Side-chain changes in a nanobody designed against mitochondrial ATP synthase subunit s

The starting design was a 117-residue nanobody, modelled against a largely helical surface near the N-terminus of mitochondrial ATP synthase subunit s. Nothing was measured experimentally: all structures and binding effects were computed. Numbering is sequential along each chain.

Target: MMLFGKISQQLCGLKKLPWSRDSRYFWGWLNAVFNKVDHDRIRDVGPDRAASEWLLRCGAMVRYHGQQRWQKDYNHLPTGPLDKYKIQAIDATDSCIMSIGFDHMEGLQYVEKIRLCKCHYIEDGCLERLSQLENLQKSMLEMEIISCGNVTDKGIIALHHFRNLKYLFLSDLPGVKEKEKIVQAFKTSLPSLELKLDLK

Starting design: QVQLQESGGGLVQPGGSLRLSCAASGSSVSDYVIGWYRQAPGKQRELVAAILTTGEPLYADSVKGRFTISRDNAKNTVYLQMNSLKPEDTAVYYCTAGDEDTLRLYWGQGTQVTVSS

The predicted pose of the binder on its target:
Amino acid sequence: MMLFGKISQQLCGLKKLPWSRDSRYFWGWLNAVFNKVDHDRIRDVGPDRAASEWLLRCGAMVRYHGQQRWQKDYNHLPTGPLDKYKIQAIDATDSCIMSIGFDHMEGLQYVEKIRLCKCHYIEDGCLERLSQLENLQKSMLEMEIISCGNVTDKGIIALHHFRNLKYLFLSDLPGVKEKEKIVQAFKTSLPSLELKLDLK
Amino acid sequence: QVQLQESGGGLVQPGGSLRLSCAASGSSVSDYVIGWYRQAPGKQRELVAAILTTGEPLYADSVKGRFTISRDNAKNTVYLQMNSLKPEDTAVYYCTAGDEDTLRLYWGQGTQVTVSS
């Protein structure tokens, strides 16, 4: 049995639960600890391994450059030379990642693809934080944001800082109200971007 | 249903140490995530440490490196070893048990820790 699997799955659903305020705080605190960056760990194993550990314990998956296979199992993360495994893609579907965990992204040099799907803790501040990371501004090529109910027009507009972004898919985002303004903003800032909207 | 009783609080000088105990009855302590809260006068309560059912310890940044949580299944007890105590550690400390399946919490009565010169 996975060390983090059961608790991580329970934490991902926290905002939907009709519990007492004390219960929400206790389990929310555990989620915050799962997300917090450990700078000593980053120093010891490098930014890509530390971020992989964070993402997987929060229920996300990573894929490394040169590999087709997704890493989903925390206990099967590669044991070879740590500088060899560079994160190319992140699929955070149904994960409990939240804003304080995004400090893990600061040292990642090669991330090209991020999918955020049904990420209940993701909000505009998370996207604004990501968009300000110079490494990601250079490396990001594709992004998908699907069914993230706390994302609004403001967070989406921040993504224009990803100056090499080639593809952006936006679907089921009830907080996005003015999609025409979003289209016009990206036509101006990223004229070669393929923007796909599935918003109702 | 699990019942929790804290002990080990007291008065200690800055830089000193105390060990708090959280004795469980009615259920095995290893079936729960055990957390330690504290509440200082005039402040909101805060969770400072927890130990998972697997035995993995978790800490708030404010106590990391100074506090150690551990579990003794034979005595059905969780401990909080508090070292290098500071006046800001003064609080009532509460033990709580979280059930991973129902997400319900069970609470102890609290034990006072006072750190003063």

Binder Val33, Tyr37, Leu47 and Ala50 covered an aromatic patch formed by target Tyr25, Phe26, Trp27 and Trp29. CDR2 reached target Leu3, Phe4, Trp29 and Val33, while CDR3 lay along target Ile7, Trp19, Asp22, Ser23, Phe26 and Trp27. Binder Asp61 and Asp101 formed salt bridges with target Lys36 and Lys6, respectively.

1. The mutant G35M, L52F, L103P, L105F was predicted to bind more weakly than the starting design and had no reliable pose. In CDR3, Leu103 had made backbone hydrogen bonds to target Ser23 and Trp27, which proline, with its constrained backbone and missing amide hydrogen, may have disturbed. The other changes all added bulk near the interface.

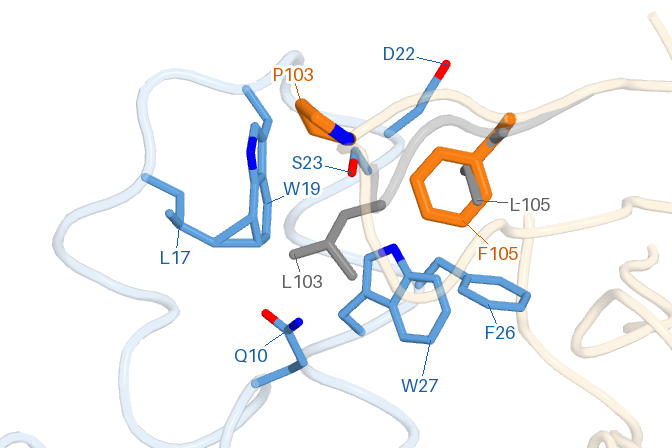
L103P and L105F overlaid on the parent pose near target Ser23, Phe26 and Trp27, with old side chains gray, new ones orange and target residues blue. Throughout, dashed lines are the polar contacts of just the one model drawn; some don't hold up in repeat predictions, and the text doesn't count them.

2. G98S with T102D, both in CDR3, was predicted to be deleterious, and the complex could not be modelled with confidence. Gly98 had grazed target Phe26 and Trp27, and Thr102 had grazed target Trp19. Crowding, or a charge beside an aromatic ring, could have been responsible.

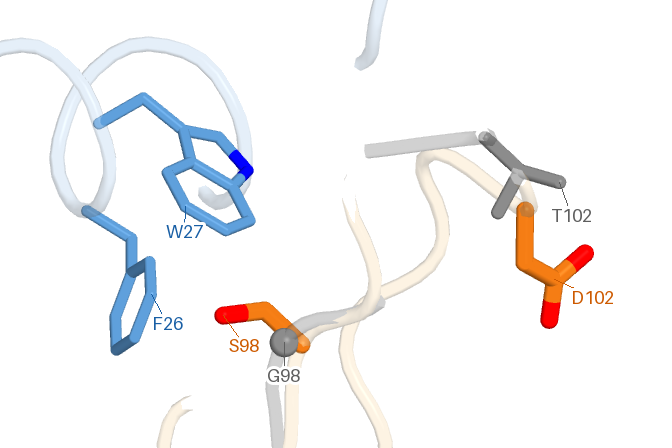
G98S and T102D overlaid on the parent pose beside target Phe26 and Trp27.

3. The combination E56Y, L58F, L105I was predicted to bind much more tightly and became the parent sequence. In CDR2, Tyr56 added target Leu3 to the Phe4 contact made by glutamate. Phe58 kept target Val33 and exchanged Trp29 for Phe4, Leu30 and Phe34, while Ile105 in CDR3 exchanged target Asp22 for Trp27. Binder Leu52 also settled against target Phe4 and Leu30, and binder Thr54 hydrogen-bonded to the target Leu3 backbone. Fuller burial of this nonpolar surface was a plausible cause, although no change was tested alone.

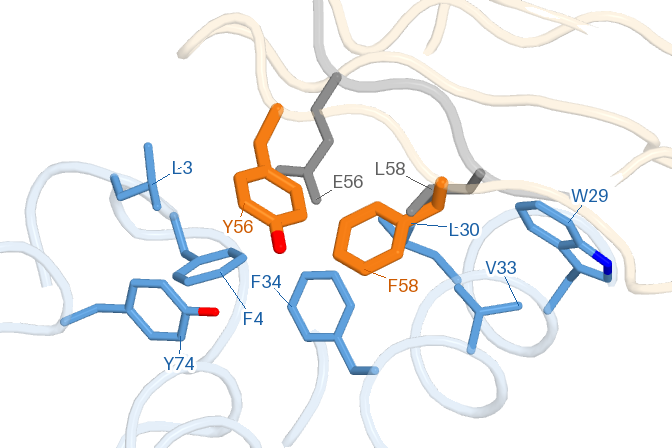
L58F and E56Y with target Leu3, Phe4, Trp29, Leu30, Val33 and Phe34.

4. F58Q with G98F was predicted to be strongly deleterious, leaving no dependable pose. Glutamine put a polar amide where Phe58 had met hydrophobic target Phe4, Leu30, Val33 and Phe34. The ring added at binder position 98 may also have lacked room.

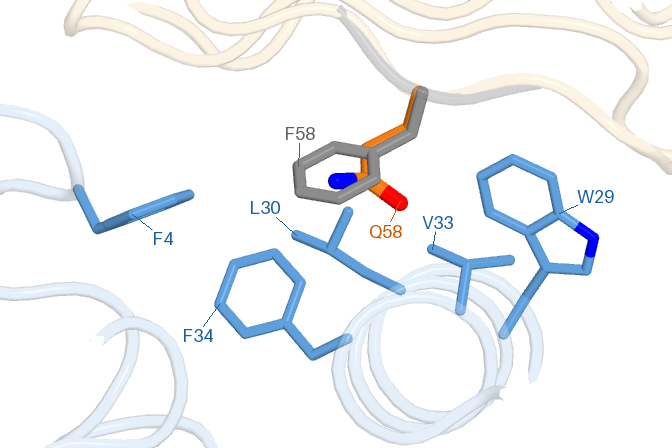
F58Q overlaid on the parent pose among target Phe4, Leu30, Val33 and Phe34.

5. For G35S, F58K, G98S, much weaker binding was predicted, and the orientation was uncertain. Lysine brought a charge to the hydrophobic site that Phe58 had filled, where shedding water would be costly. Both serines replaced glycines lying close to target Phe26.

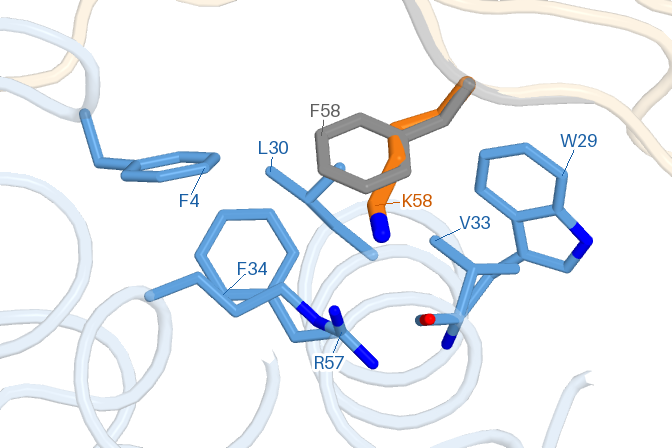
F58K overlaid on the parent pose with target Phe4, Leu30, Phe34 and Arg57.

6. The CDR2 mutant T54S, Y56E, F58Y was predicted to bind far more weakly. Ser54 kept target Leu3 but lost its hydrogen bond and the Phe4 contact, Glu56 only brushed target Phe4, and Tyr58 retained just target Val33. Binder Tyr37 gained a hydrogen bond to target Asp22, while binder Glu100 lost one to target Gln10. The thinner packing suggested that greater polarity suited this patch poorly.

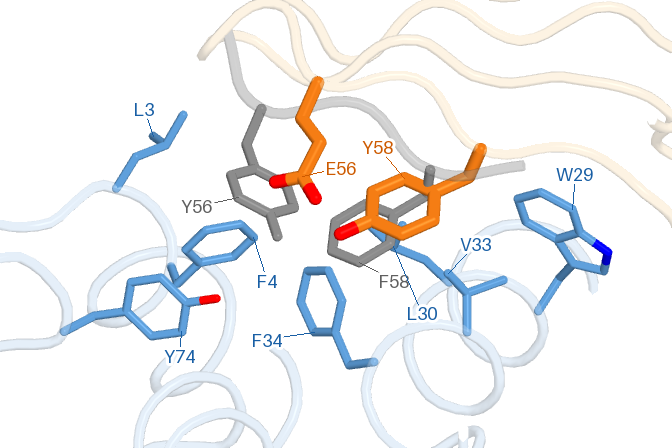
F58Y and Y56E with target Leu3, Phe4, Leu30, Val33 and Phe34.

7. Together, L52G, T54I, L103R and I105L were predicted to be highly deleterious, and no trustworthy complex emerged. Glycine removed the side chain that had rested on target Phe4, Leu30 and Phe34, and Ile54 lacked a hydroxyl for bonding to target Leu3. Arg103 introduced a long, charged group where leucine had met target Trp27. Any of these could have contributed.

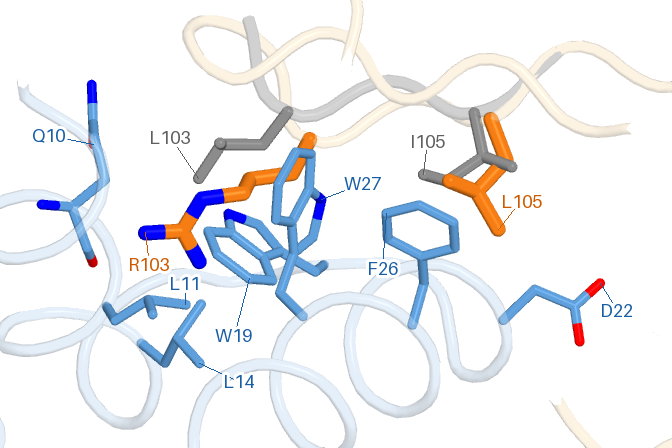
L103R and I105L overlaid on the parent pose near target Gln10, Trp19, Phe26 and Trp27.

8. A50P with T96H was predicted to weaken binding. Pro50 lay against target Trp29 as alanine had, His96 lost the marginal contact of threonine with target Phe26, and binder Arg45 gained a backbone hydrogen bond to target Tyr25. These small differences did not explain the result.

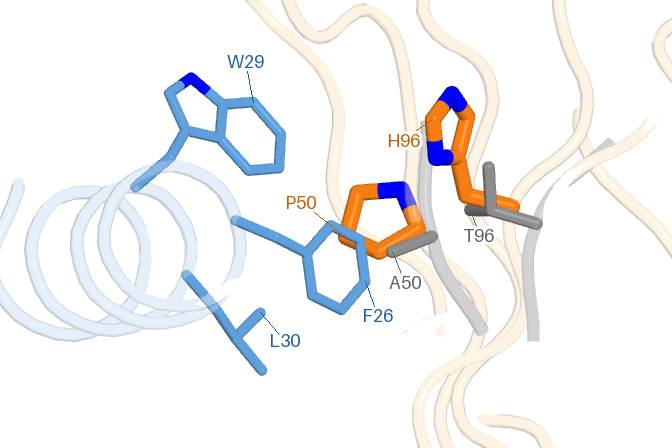
A50P and T96H with target Phe26, Trp29 and Leu30.

9. Y56W with G98N gave a large predicted loss of binding and an unreliable pose. Tryptophan remained aromatic but was bulkier than the tyrosine that had covered target Leu3 and Phe4. Asn98 added a side chain beside target Phe26 and Trp27, so the ring could not be blamed alone.

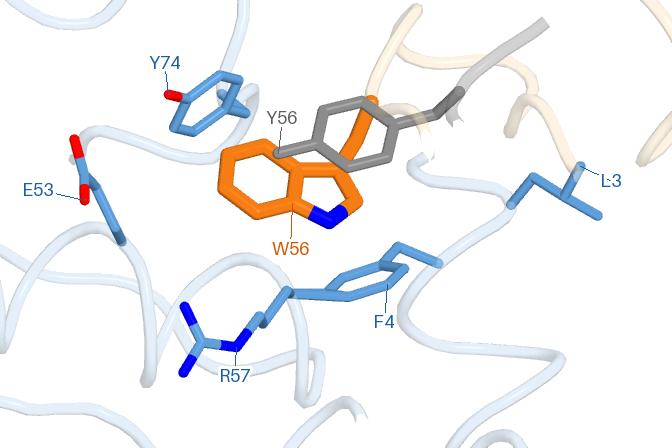
Y56W with target Leu3, Phe4, Glu53, Arg57 and Tyr74.

10. The changes Y59D, G98L, I105A were predicted to be strongly deleterious, with the binder's placement unresolved. Alanine was probably too short to replace Ile105 against target Ser23, Phe26 and Trp27. Leu98 added bulk beside the same rings, and Asp59 put a charge near target Trp29.

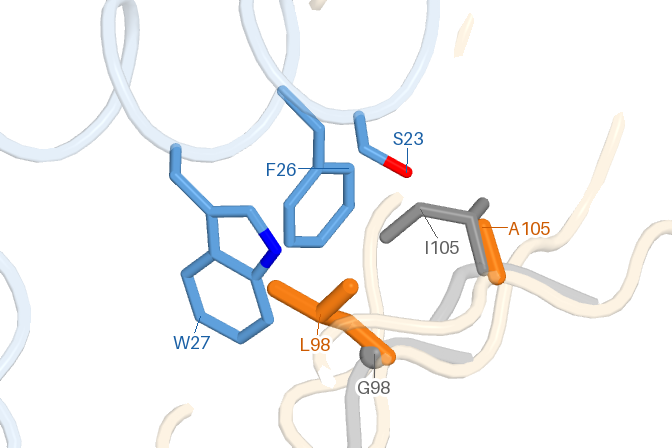
I105A and G98L overlaid on the parent pose with target Ser23, Phe26 and Trp27.

11. The mutant G35V, G98W was predicted to bind much more weakly and did not dock convincingly. Both glycines had lightly contacted target Phe26. Although the replacements were hydrophobic, they may have occupied space that the target's ring needed.

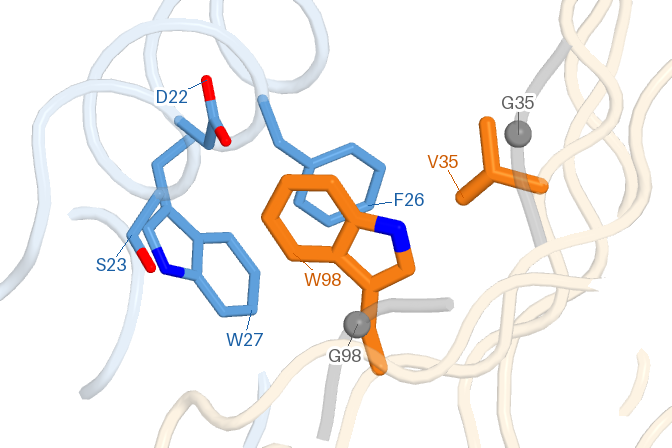
G98W and G35V with target Asp22, Ser23, Phe26 and Trp27.

12. A strongly deleterious effect was predicted for T54Y, G98L, D99M, D101Y, again without a credible pose. Tyr101 could not replace the salt bridge to target Lys6, and Tyr54 displaced the threonine bonded to target Leu3. Positions 98 and 99 both grew beside target Trp27. The individual effects could not be separated.

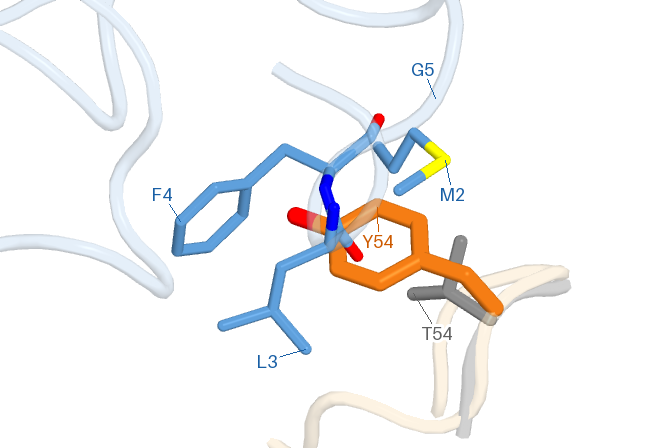
T54Y overlaid on the parent pose with target Met2, Leu3, Phe4 and Gly5.

13. Y56W, F58L, G98S, I105M was predicted to bind far more weakly, and its pose was doubtful. The changes at 56, 58 and 105 preserved hydrophobicity but reshaped side chains that had fitted against target Phe4, Phe34 and Trp27, respectively. Like every preceding mutant lacking Gly98, it could not be placed confidently.

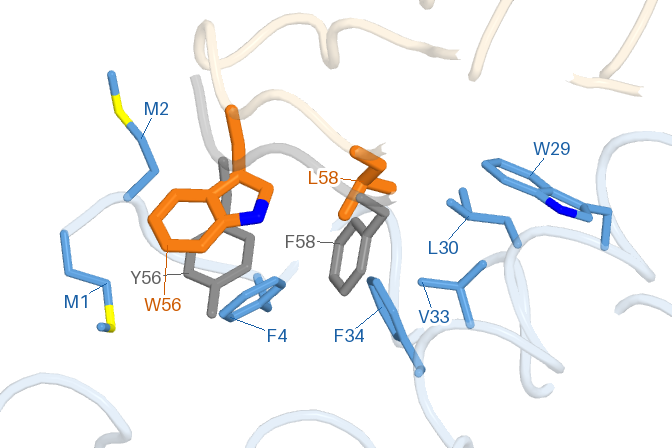
F58L and Y56W with target Met2, Phe4, Leu30, Val33 and Phe34.

14. E100V with R104A, both in CDR3, was predicted to be beneficial and was carried forward as the parent sequence. Val100 kept the glutamate's contact with target Ile7 and backbone hydrogen bond to target Gln10, and added packing against target Lys6. A nonpolar side chain plausibly suited Ile7 and the aliphatic stem of Lys6. Neither residue at binder position 104 made a stable target contact. Binder Thr54 lost its hydrogen bond to target Leu3, suggesting that this bond was dispensable.

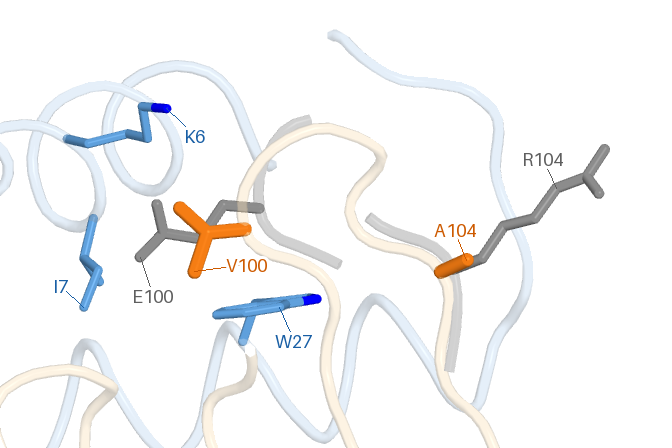
E100V and R104A with target Lys6, Ile7 and Trp27.

15. The mutant S28T, T54F, D101E, L103G was predicted to bind more tightly and became the parent sequence. Phe54 extended the contact with target Leu3 to Met2 and Phe4, possibly offsetting contacts lost by binder Tyr56 (target Leu3) and Phe58 (target Phe4). Glu101 preserved the salt bridge to target Lys6. Gly103 gave up packing on target Gln10, Trp19 and Trp27 but kept the backbone hydrogen bonds to Ser23 and Trp27, so the backbone appeared to matter most there. Binder position 28 remained out of steady contact.

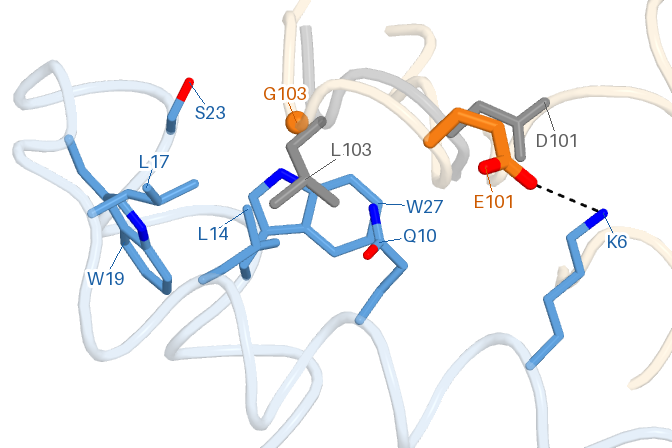
L103G and D101E with target Lys6, Gln10, Trp19, Ser23 and Trp27.

16. F54L, Y56V, T96V, G103S was predicted to be markedly deleterious. Leu54 retained only target Leu3, and Val56 exchanged target Met2 for Leu3. Val96 and Ser103 gained packing on target Phe26 and Trp27, respectively, while binder Leu47 shifted its backbone hydrogen bond from target Tyr25 to Trp29. Removal of both CDR2 rings may have outweighed the added contacts.

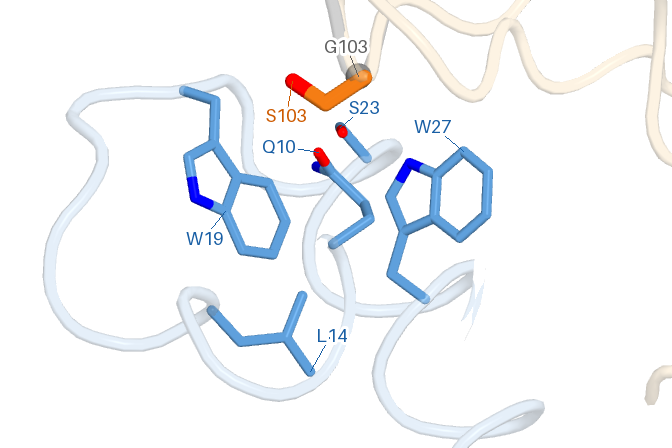
G103S with target Gln10, Trp19, Ser23 and Trp27.

17. V33L with F54L was predicted to bind much more weakly, with no well-defined pose. Binder Val33, in CDR1, had rested on target Phe26 and Trp27, where the longer leucine may have fitted poorly. Leu54 again removed the ring that had spanned target Met2, Leu3 and Phe4.

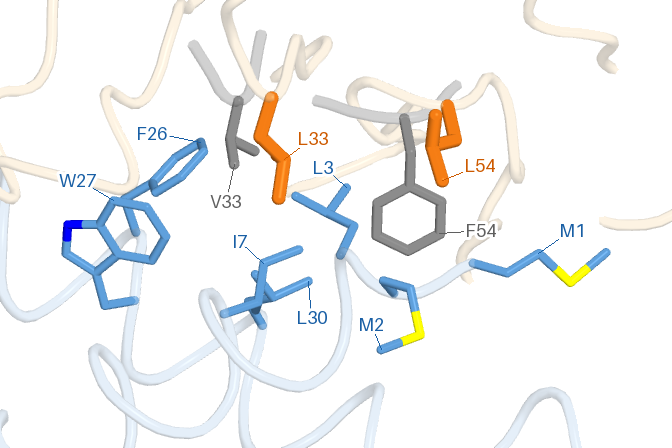
V33L and F54L with target Met2, Leu3, Phe26 and Trp27.

Mutant 15 was the best design overall, with a confidently modelled interface and much tighter predicted binding than the starting design. It carried S28T, T54F, E56Y, L58F, E100V, D101E, L103G, R104A and L105I.

Final design: QVQLQESGGGLVQPGGSLRLSCAASGSTVSDYVIGWYRQAPGKQRELVAAILTFGYPFYADSVKGRFTISRDNAKNTVYLQMNSLKPEDTAVYYCTAGDVETGAIYWGQGTQVTVSS

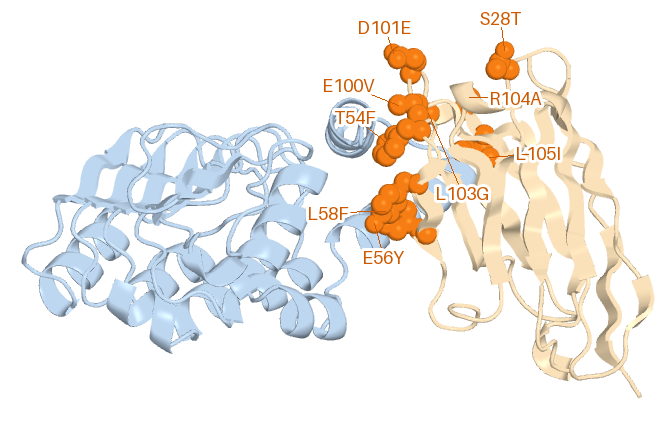
The final complex, with the target pale blue, the binder pale orange and side chains that differ from the start as orange spheres.

Because changes were always combined, preferences at single positions remained inferences. The predictions favored a hydrophobic, aromatic CDR2, with Leu52, Phe54, Tyr56 and Phe58 covering target Met2, Leu3, Phe4, Leu30, Val33 and Phe34. They favored keeping binder Val33, Tyr37, Leu47, Ala50 and Ile105 against the target's aromatic patch from Tyr25 to Trp29. They also favored a small nonpolar residue at binder 100 against target Ile7, a backbone at 103 able to hydrogen-bond to target Ser23 and Trp27, and acids at 61 and 101 opposite target Lys36 and Lys6. They disfavored polar or charged groups at binder 58, leucine in place of Phe54 and, most consistently, side chains in place of binder Gly35 or Gly98, beside target Phe26.